# Residue replacements in a minibinder against ADP-ribose pyrophosphatase

The starting design is a 69-residue minibinder with four helices, set against ADP-ribose pyrophosphatase from Candidatus Nanohaloarchaea.

Target sequence: MAPEMIPSNCPYCGDELGRRMHEGVERLYCEGCERFIWRNPVPVSAVIVYRETDEVLLIKRGIEPGKGKWSLPAGFLEVEESARDAAARELEEETNLEIDTQNLDYVHDMNIERFTNQRLLANIYSAHYSSVEGDLEPGSDAEDAGFYRLEELRSSEQELRTNFVPALRRLEEIDLDVLSINS

Starting binder: MKSNSLVVFIILLQLLSGFSKEKAKKRAKKIFGDDVTEEIVDKAMKIFNKFKSEEERQKFANELMSALI

Modelled complex:
Amino acid sequence: MAPEMIPSNCPYCGDELGRRMHEGVERLYCEGCERFIWRNPVPVSAVIVYRETDEVLLIKRGIEPGKGKWSLPAGFLEVEESARDAAARELEEETNLEIDTQNLDYVHDMNIERFTNQRLLANIYSAHYSSVEGDLEPGSDAEDAGFYRLEELRSSEQELRTNFVPALRRLEEIDLDVLSINS
Amino acid sequence: MKSNSLVVFIILLQLLSGFSKEKAKKRAKKIFGDDVTEEIVDKAMKIFNKFKSEEERQKFANELMSALI
């Protein structure tokens, strides 16, 4: 079991952190700065650009973590931006596609843990491909980009089978009808 | 034949995260409009109801979204 990431030193002054009770919870505290050090999930935004309700835009990661694996256009929020603005910025940086932020639809947010002890607050937006402008072109930390059908991801090559394919296979084991399409 | 697999996926994600059927349906309709049908919602509910506990639901939701981001 990987250990939790708990800072031992104040990020502001470098002093070793102590602990102090606050509202019934023991929290990290810097005596030198006279402040609590909060442990928050790191905010990220991701955008689902889709067409035909079954094709989703993915990018091929060009850097670690996850280099060579396909994922949604996504990234960390900058300190001065909203989650919505970050979604649009990351989309453009990684795919060259531009969107007016008012055309993003909020889908969901959730806490996730990925890799070893990375705790994120994921903010997920969607947009239909008709609402974006520009020509698809991978950029920034993305090596490649393209539209993929969710159904086809189960049967794609190994490099498209990050953790997403195992999750889809678990859905299939739970209910065979989930991937069955009848009219 | 339209698969609507993304619509099922989005509804399921919201259910696994604790939203009620009615709230998940309403939120999905804001995004996908008429593509959100009773058959699609029922499919998502059928999958959701096969999880035994809240812990299993949260674990699966985490695995699913971790793979996408």

Every structure and binding outcome described here is a computational prediction, not a measurement.

The binder's helix 1 lies against the target's strands, reaching from target Tyr50 to His108 and Met110, and helix 2 touches the same region. Helix 3 meets target Ile174 and Val178. Helix 4 contacts both the target helix bearing Phe164 and Arg170 and the strand bearing Ile112. Each step below modifies the running best, which at first is this design.

Step 1. As a variant of the running best, F19M is predicted to be a stronger binder. Binder Phe19, in the loop after helix 1, rests against target His108, and the slimmer, more flexible methionine keeps that contact. Elsewhere, binder Ser5 and Lys43 gain contacts with target Leu179 and Asp177, while binder Arg27 loses a hydrogen bond. The local contact alone does not explain the improvement. F19M is carried forward.

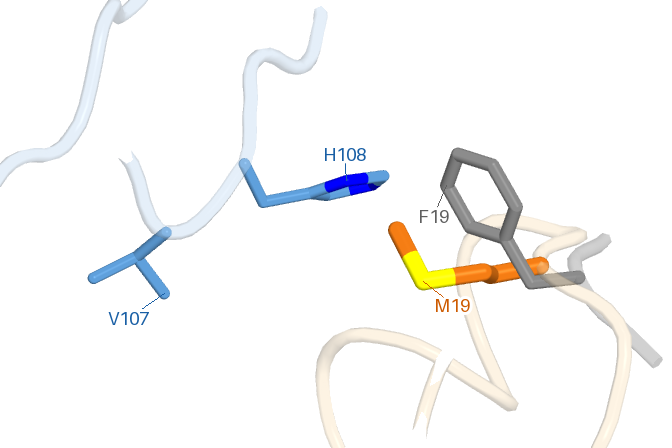
F19M beside target Val107 and His108, with the old side chain in gray, the new one in orange and target residues in blue. Dashes in these pictures mark polar contacts in a single prediction; the text follows the consensus of the predictions, so the two can differ.

Step 2. The L12H and F51Y replacements seem to hurt predicted binding badly. Binder Phe51, in the loop after helix 3, touches target Ile174, whereas tyrosine hydrogen-bonds to target Arg170 instead. In helix 1, His12 loses the leucine's faint contact with target Leu171 and Val178, and the whole binder shifts. Lost nonpolar contact at either position could be responsible. Neither replacement is kept.

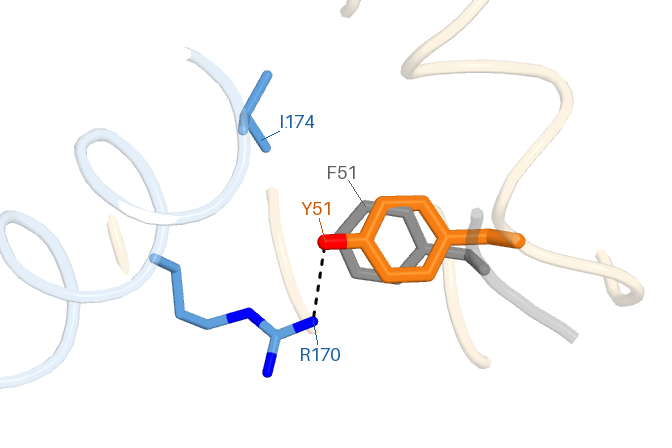
F51Y with target Arg170 and Ile174.

Step 3. The takeaway for K43R is that predicted binding holds about steady. In helix 3, binder Lys43 forms a salt bridge with target Asp177 and lies against Val178 and Ile181. Arginine pairs with target Asp175 and touches Leu179. This acidic loop apparently accommodates either positive side chain, and the running best keeps lysine.

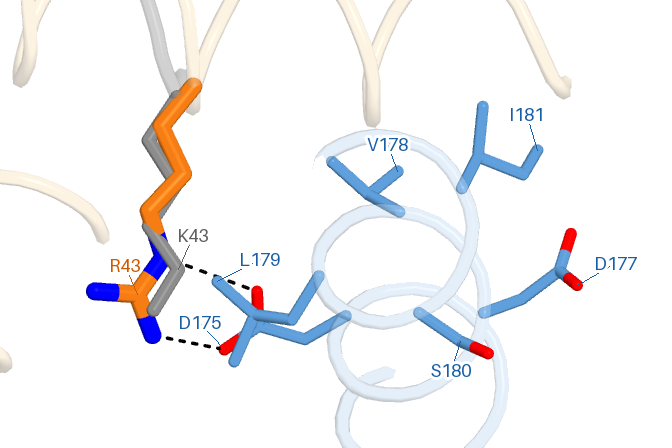
K43R beside target Asp175, Asp177, Val178, Leu179 and Ile181.

Step 4. For L6I with L68N, the computed verdict is far worse. In helix 1, binder Leu6 nestles among target Ile48, Tyr50, Val56 and Leu150; isoleucine gives up Ile48 and Val56 for the more polar Thr53, Asp54 and Glu55. In helix 4, binder Asn68 still hydrogen-bonds to target Leu72 but lacks the leucine's contact with Phe164. Both replacements plausibly bury less hydrophobic surface, and both are dropped.

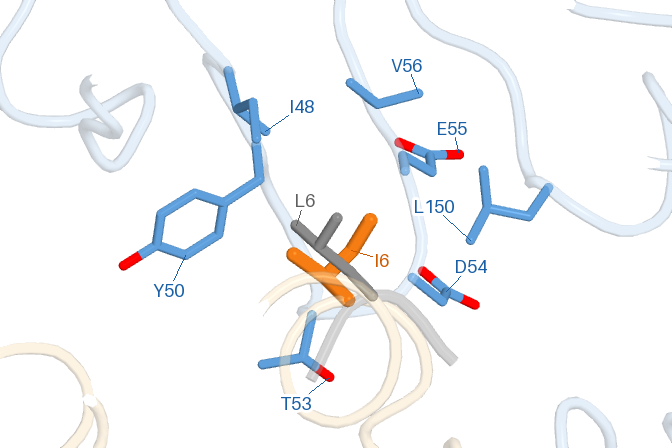
L6I among target Ile48, Tyr50, Thr53, Asp54, Glu55, Val56 and Leu150.

Step 5. After L64D, the predicted affinity is much lower. Binder Leu64, in helix 4, sits against target Ala167. Aspartate retains that contact, reaches target Pro166 and forms a salt bridge with Arg170. The ion pair probably fails to repay the cost of stripping water from a carboxylate beside a largely nonpolar surface. Leucine stays.

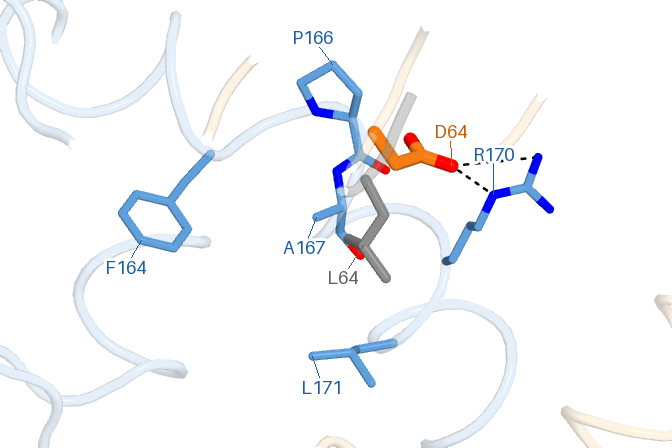
L64D facing target Phe164, Pro166, Ala167, Arg170 and Leu171.

Step 6. The variant carrying V7P and M19V is modelled as about as effective a binder as the running best. Binder Pro7 meets target Thr53 more fully than valine does, and it lies early in helix 1, where proline is often tolerated. Binder Val19, shorter than methionine, only grazes target His108. The effects may offset each other or both be small, and the pair is not adopted.

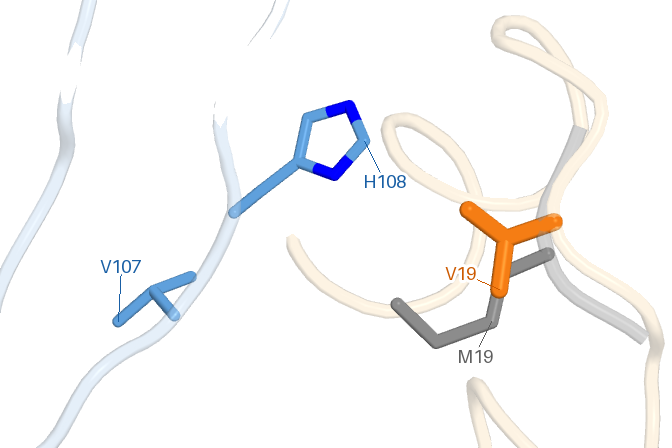
M19V with target Val107 and His108.

Step 7. The I69E replacement seems to hurt severely in the prediction. Ile69, the binder's last residue, touches target Ala46 and hydrogen-bonds through its backbone to target Arg114. With glutamate, the binder cannot be placed reliably, so there are no new contacts to compare. A charged side chain may suit this spot poorly. The running best is unchanged.

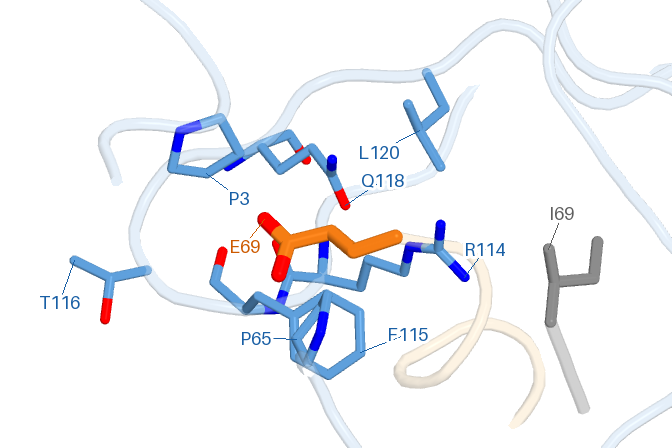
I69E laid onto the earlier design's pose, near target Arg114, Phe115, Thr116 and Leu120.

Step 8. The upshot of K46H with F51H is that predicted binding deteriorates sharply. In helix 3, binder His46 skims target Asp175 as lysine does, and binder His51 still touches target Ile174. Elsewhere, binder Val8 and Ile69 lose their contacts with target Ile181 and Ala46. Histidine may be a poorer partner for isoleucine than phenylalanine is, but the local contacts do not explain so large a loss. The pair is discarded.

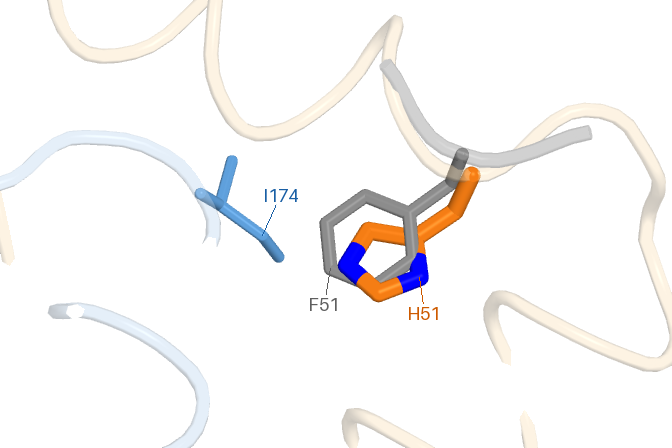
F51H next to target Ile174.

Step 9. For I10R with I69R, the predicted call is far worse. Binder Ile10, in helix 1, and Ile69 make nonpolar contacts with target Val107 and Ala46, respectively. With both replaced by long, charged arginines, no dependable bound arrangement emerges. This agrees with step 7 in suggesting that position 69 disfavors charge, although Arg10 could also be responsible. Both isoleucines remain.

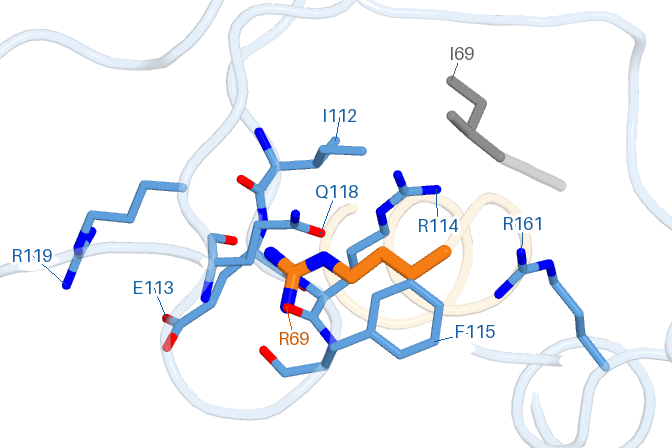
I69R laid onto the earlier design's pose, near target Ile112, Glu113, Arg114 and Arg161.

Step 10. After V8R, the expected affinity is far lower. Binder Val8, in helix 1, leans against Ile181 in the target's C-terminal tail. The arginine variant's position on the target is too uncertain to read contacts from. A bulky cation presumably fits poorly where a compact hydrophobic residue meets the tail, and valine is retained.

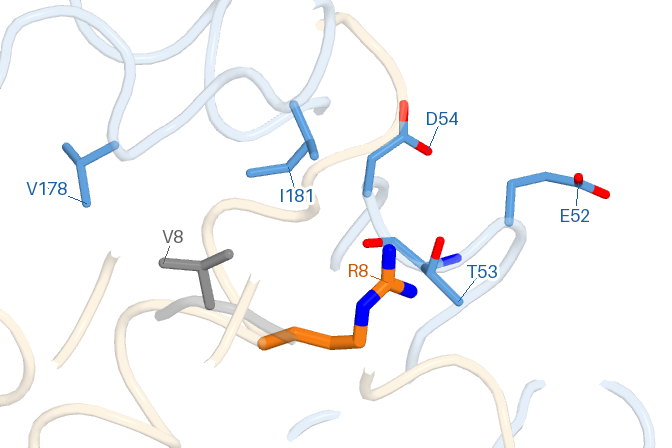
V8R laid onto the earlier design's pose, near target Thr53, Asp54, Val178 and Ile181.

Step 11. As a variant of the running best, L6F is predicted to be a much weaker binder. Binder Phe6 reaches the same hydrophobic cluster as leucine, target Ile48, Tyr50, Val56 and Leu150, but the main-chain hydrogen bond to target Thr53 disappears. The larger ring may hold the backbones apart, suggesting that shape matters here as well as hydrophobicity. Leucine stays.

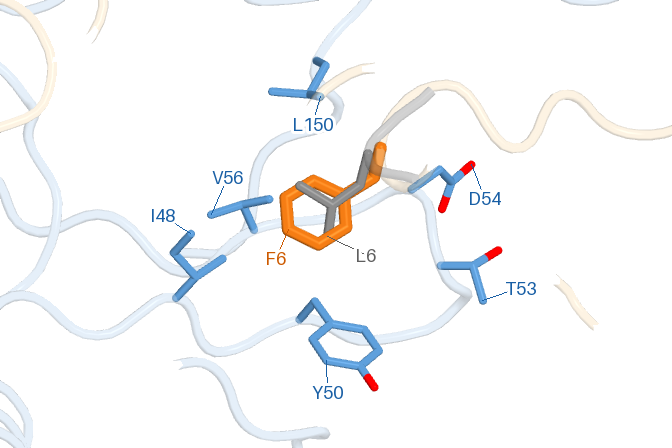
L6F among target Ile48, Tyr50, Thr53, Val56 and Leu150.

Step 12. The V7L and N62K replacements seem to hurt modelled binding. In helix 4, binder Asn62 lies against target Ile112 and hydrogen-bonds to the backbone of Glu113, whereas lysine merely brushes that strand. Binder Leu7 finds no lasting partner, and its neighbors Asn4 and Leu6 lose their hydrogen bonds to target Thr53. Losses at either site could account for the decline. Neither replacement is kept.

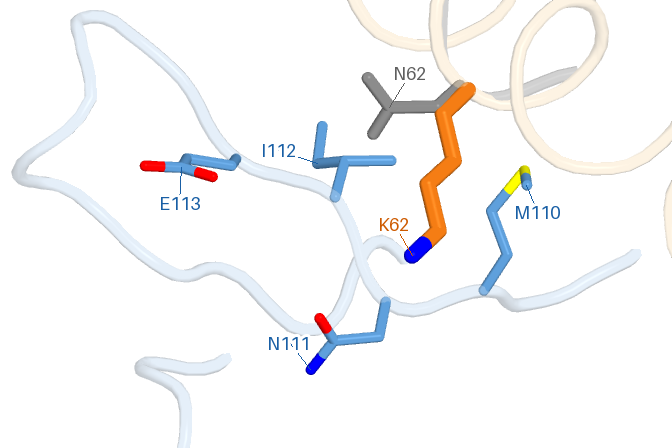
N62K alongside target Met110, Asn111, Ile112 and Glu113.

Step 13. The takeaway for A67I is that computed binding deteriorates. Binder Ala67, late in helix 4, touches target Asn163 and Phe164. Isoleucine also reaches target Ala167, but binder Leu64 loses its own contact with that residue. The branched side chain may crowd its neighbor, so the added contact brings no net gain. It is not adopted.

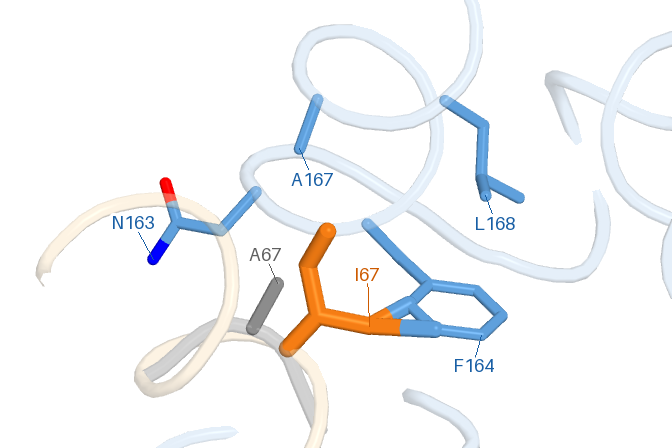
A67I facing target Asn163, Phe164, Ala167 and Leu168.

Step 14. For S17V with A61S, the predicted verdict is worse. Binder Ser17, in helix 1, hydrogen-bonds to target His108. Valine touches both His108 and target Met110 but has no hydroxyl to make the bond. In helix 4, binder residue 61 only skims Met110 as either alanine or serine. The missing bond is a plausible cause, though the pair does not isolate it. The running best stands.

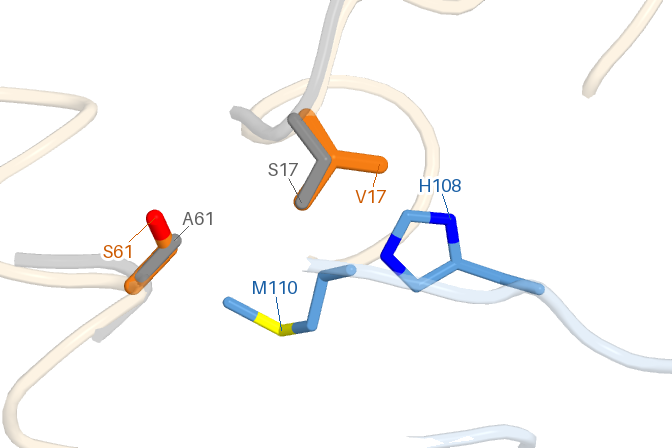
S17V and A61S with target His108 and Met110.

Step 15. After F9I and A67G, the predicted affinity is higher. In helix 1, binder Phe9 hardly reaches target Leu150, whereas isoleucine settles against target Leu171, a good aliphatic match. Binder Gly67 keeps only light contact around target Asn163 and Phe164, and binder Ser5 gains a main-chain hydrogen bond to target Thr53. Better packing at position 9, less bulk at 67, or both may contribute. The pair is carried forward.

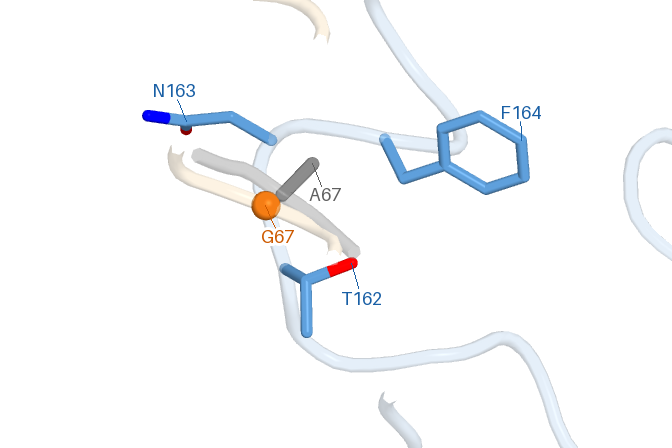
A67G beside target Thr162, Asn163 and Phe164.

Step 16. The variant carrying M1P and L6N is expected to be a far weaker binder than the running best. Binder Met1 makes only glancing contact with target Ile181, while Leu6 sits in the hydrophobic cluster around target Ile48 and Val56. The variant yields no trustworthy placement. A polar amide in that cluster is the likelier problem, though the proline is not tested alone. Both are dropped.

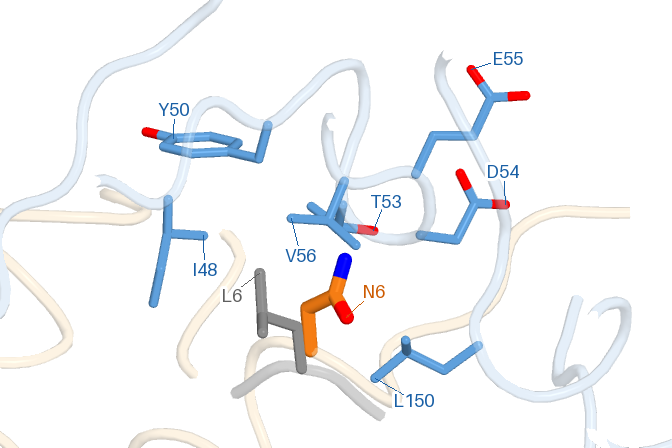
L6N among target Ile48, Tyr50, Thr53, Val56 and Leu150.

Step 17. The S3N and I69L replacements seem to help predicted binding. In the binder's N-terminal loop, Ser3 simply touches target Asp54 and Ile181. Asn3 hydrogen-bonds to target Thr53 and Asp54 and to the backbone of Leu179 and Ile181, as suits a residue whose amide can both donate and accept. Binder Leu69 gives up packing against target Ala46 and Ile112, but its backbone bonds to target Arg161 as well as Arg114. Either end may supply the gain, and both replacements are carried forward.

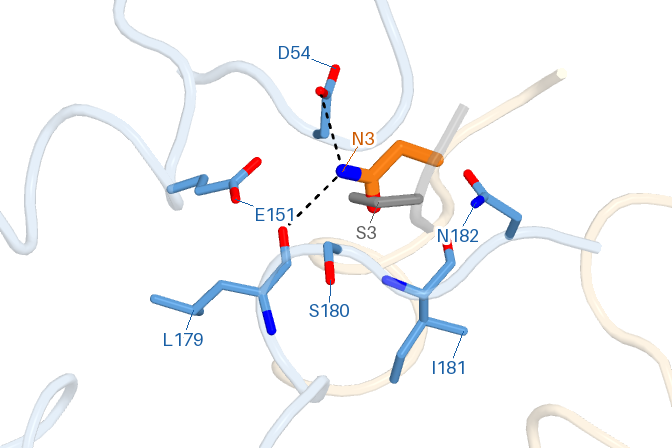
S3N with target Asp54, Leu179, Ser180 and Ile181.

Step 18. The upshot of N4Y with I10V is that modelled binding holds roughly steady. Binder Tyr4 keeps the main-chain bond to target Ile181 but trades the asparagine's hydrogen bond to Thr53 for contact with target Asn182 and Ser183. Binder Val10 scarcely reaches target Val107, and binder Asn3 loses part of its network. Gains and losses may balance, and the pair is not adopted.

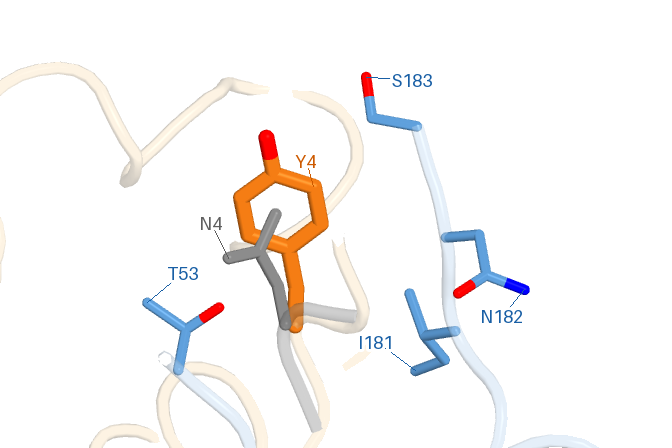
N4Y with target Thr53, Ile181, Asn182 and Ser183.

The overall best is the design from step 17, carrying S3N, F9I, F19M, A67G and I69L. It is predicted to bind far better than the starting design, and its interface is modelled with confidence.

Final binder: MKNNSLVVIIILLQLLSGMSKEKAKKRAKKIFGDDVTEEIVDKAMKIFNKFKSEEERQKFANELMSGLL

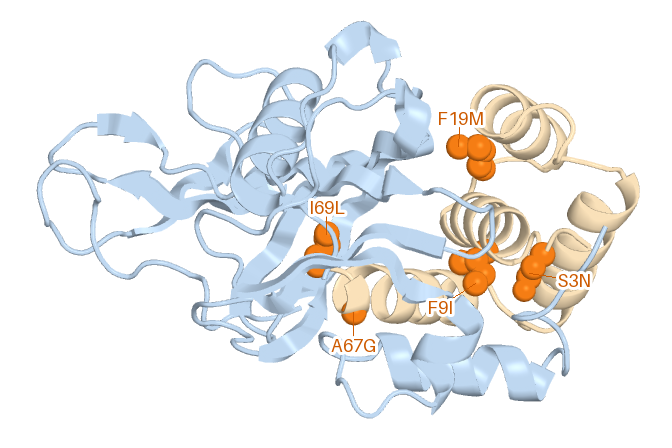
The whole final complex, with the target in pale blue, the binder in pale orange and side chains that differ from the start as orange spheres.

Against this target, the predictions favor aliphatic side chains of moderate size along binder helix 1: leucine at position 6 for the cluster of target Ile48, Tyr50, Val56 and Leu150, valine at 8 for Ile181, and isoleucine at 9 and 10 for Leu171 and Val107. On helix 4, they favor leucines at 64 and 68 against target Phe164, with a small residue at 67. Outside the helices, methionine is preferred to phenylalanine at 19, and the best design has phenylalanine at 51 and an uncharged, aliphatic residue at 69.

The favored polar residues have specific partners. Binder Asn3 links target Asp54 with the target's tail, Ser17 sits by target His108, Asn62 bonds to the backbone of target Glu113, and lysine or arginine at 43 meets the target's acidic loop. The preferences at 3, 9, 10, 17, 51, 62 and 68 come only from paired replacements and are less certain.

The predictions argue against charge at binder positions 8, 64 and 69, an aromatic ring or probably any other departure from leucine at 6, and added bulk at 67. They favor keeping well-fitted hydrophobic contacts and hydrogen bonds to the target's backbone, even where a replacement offers a new salt bridge.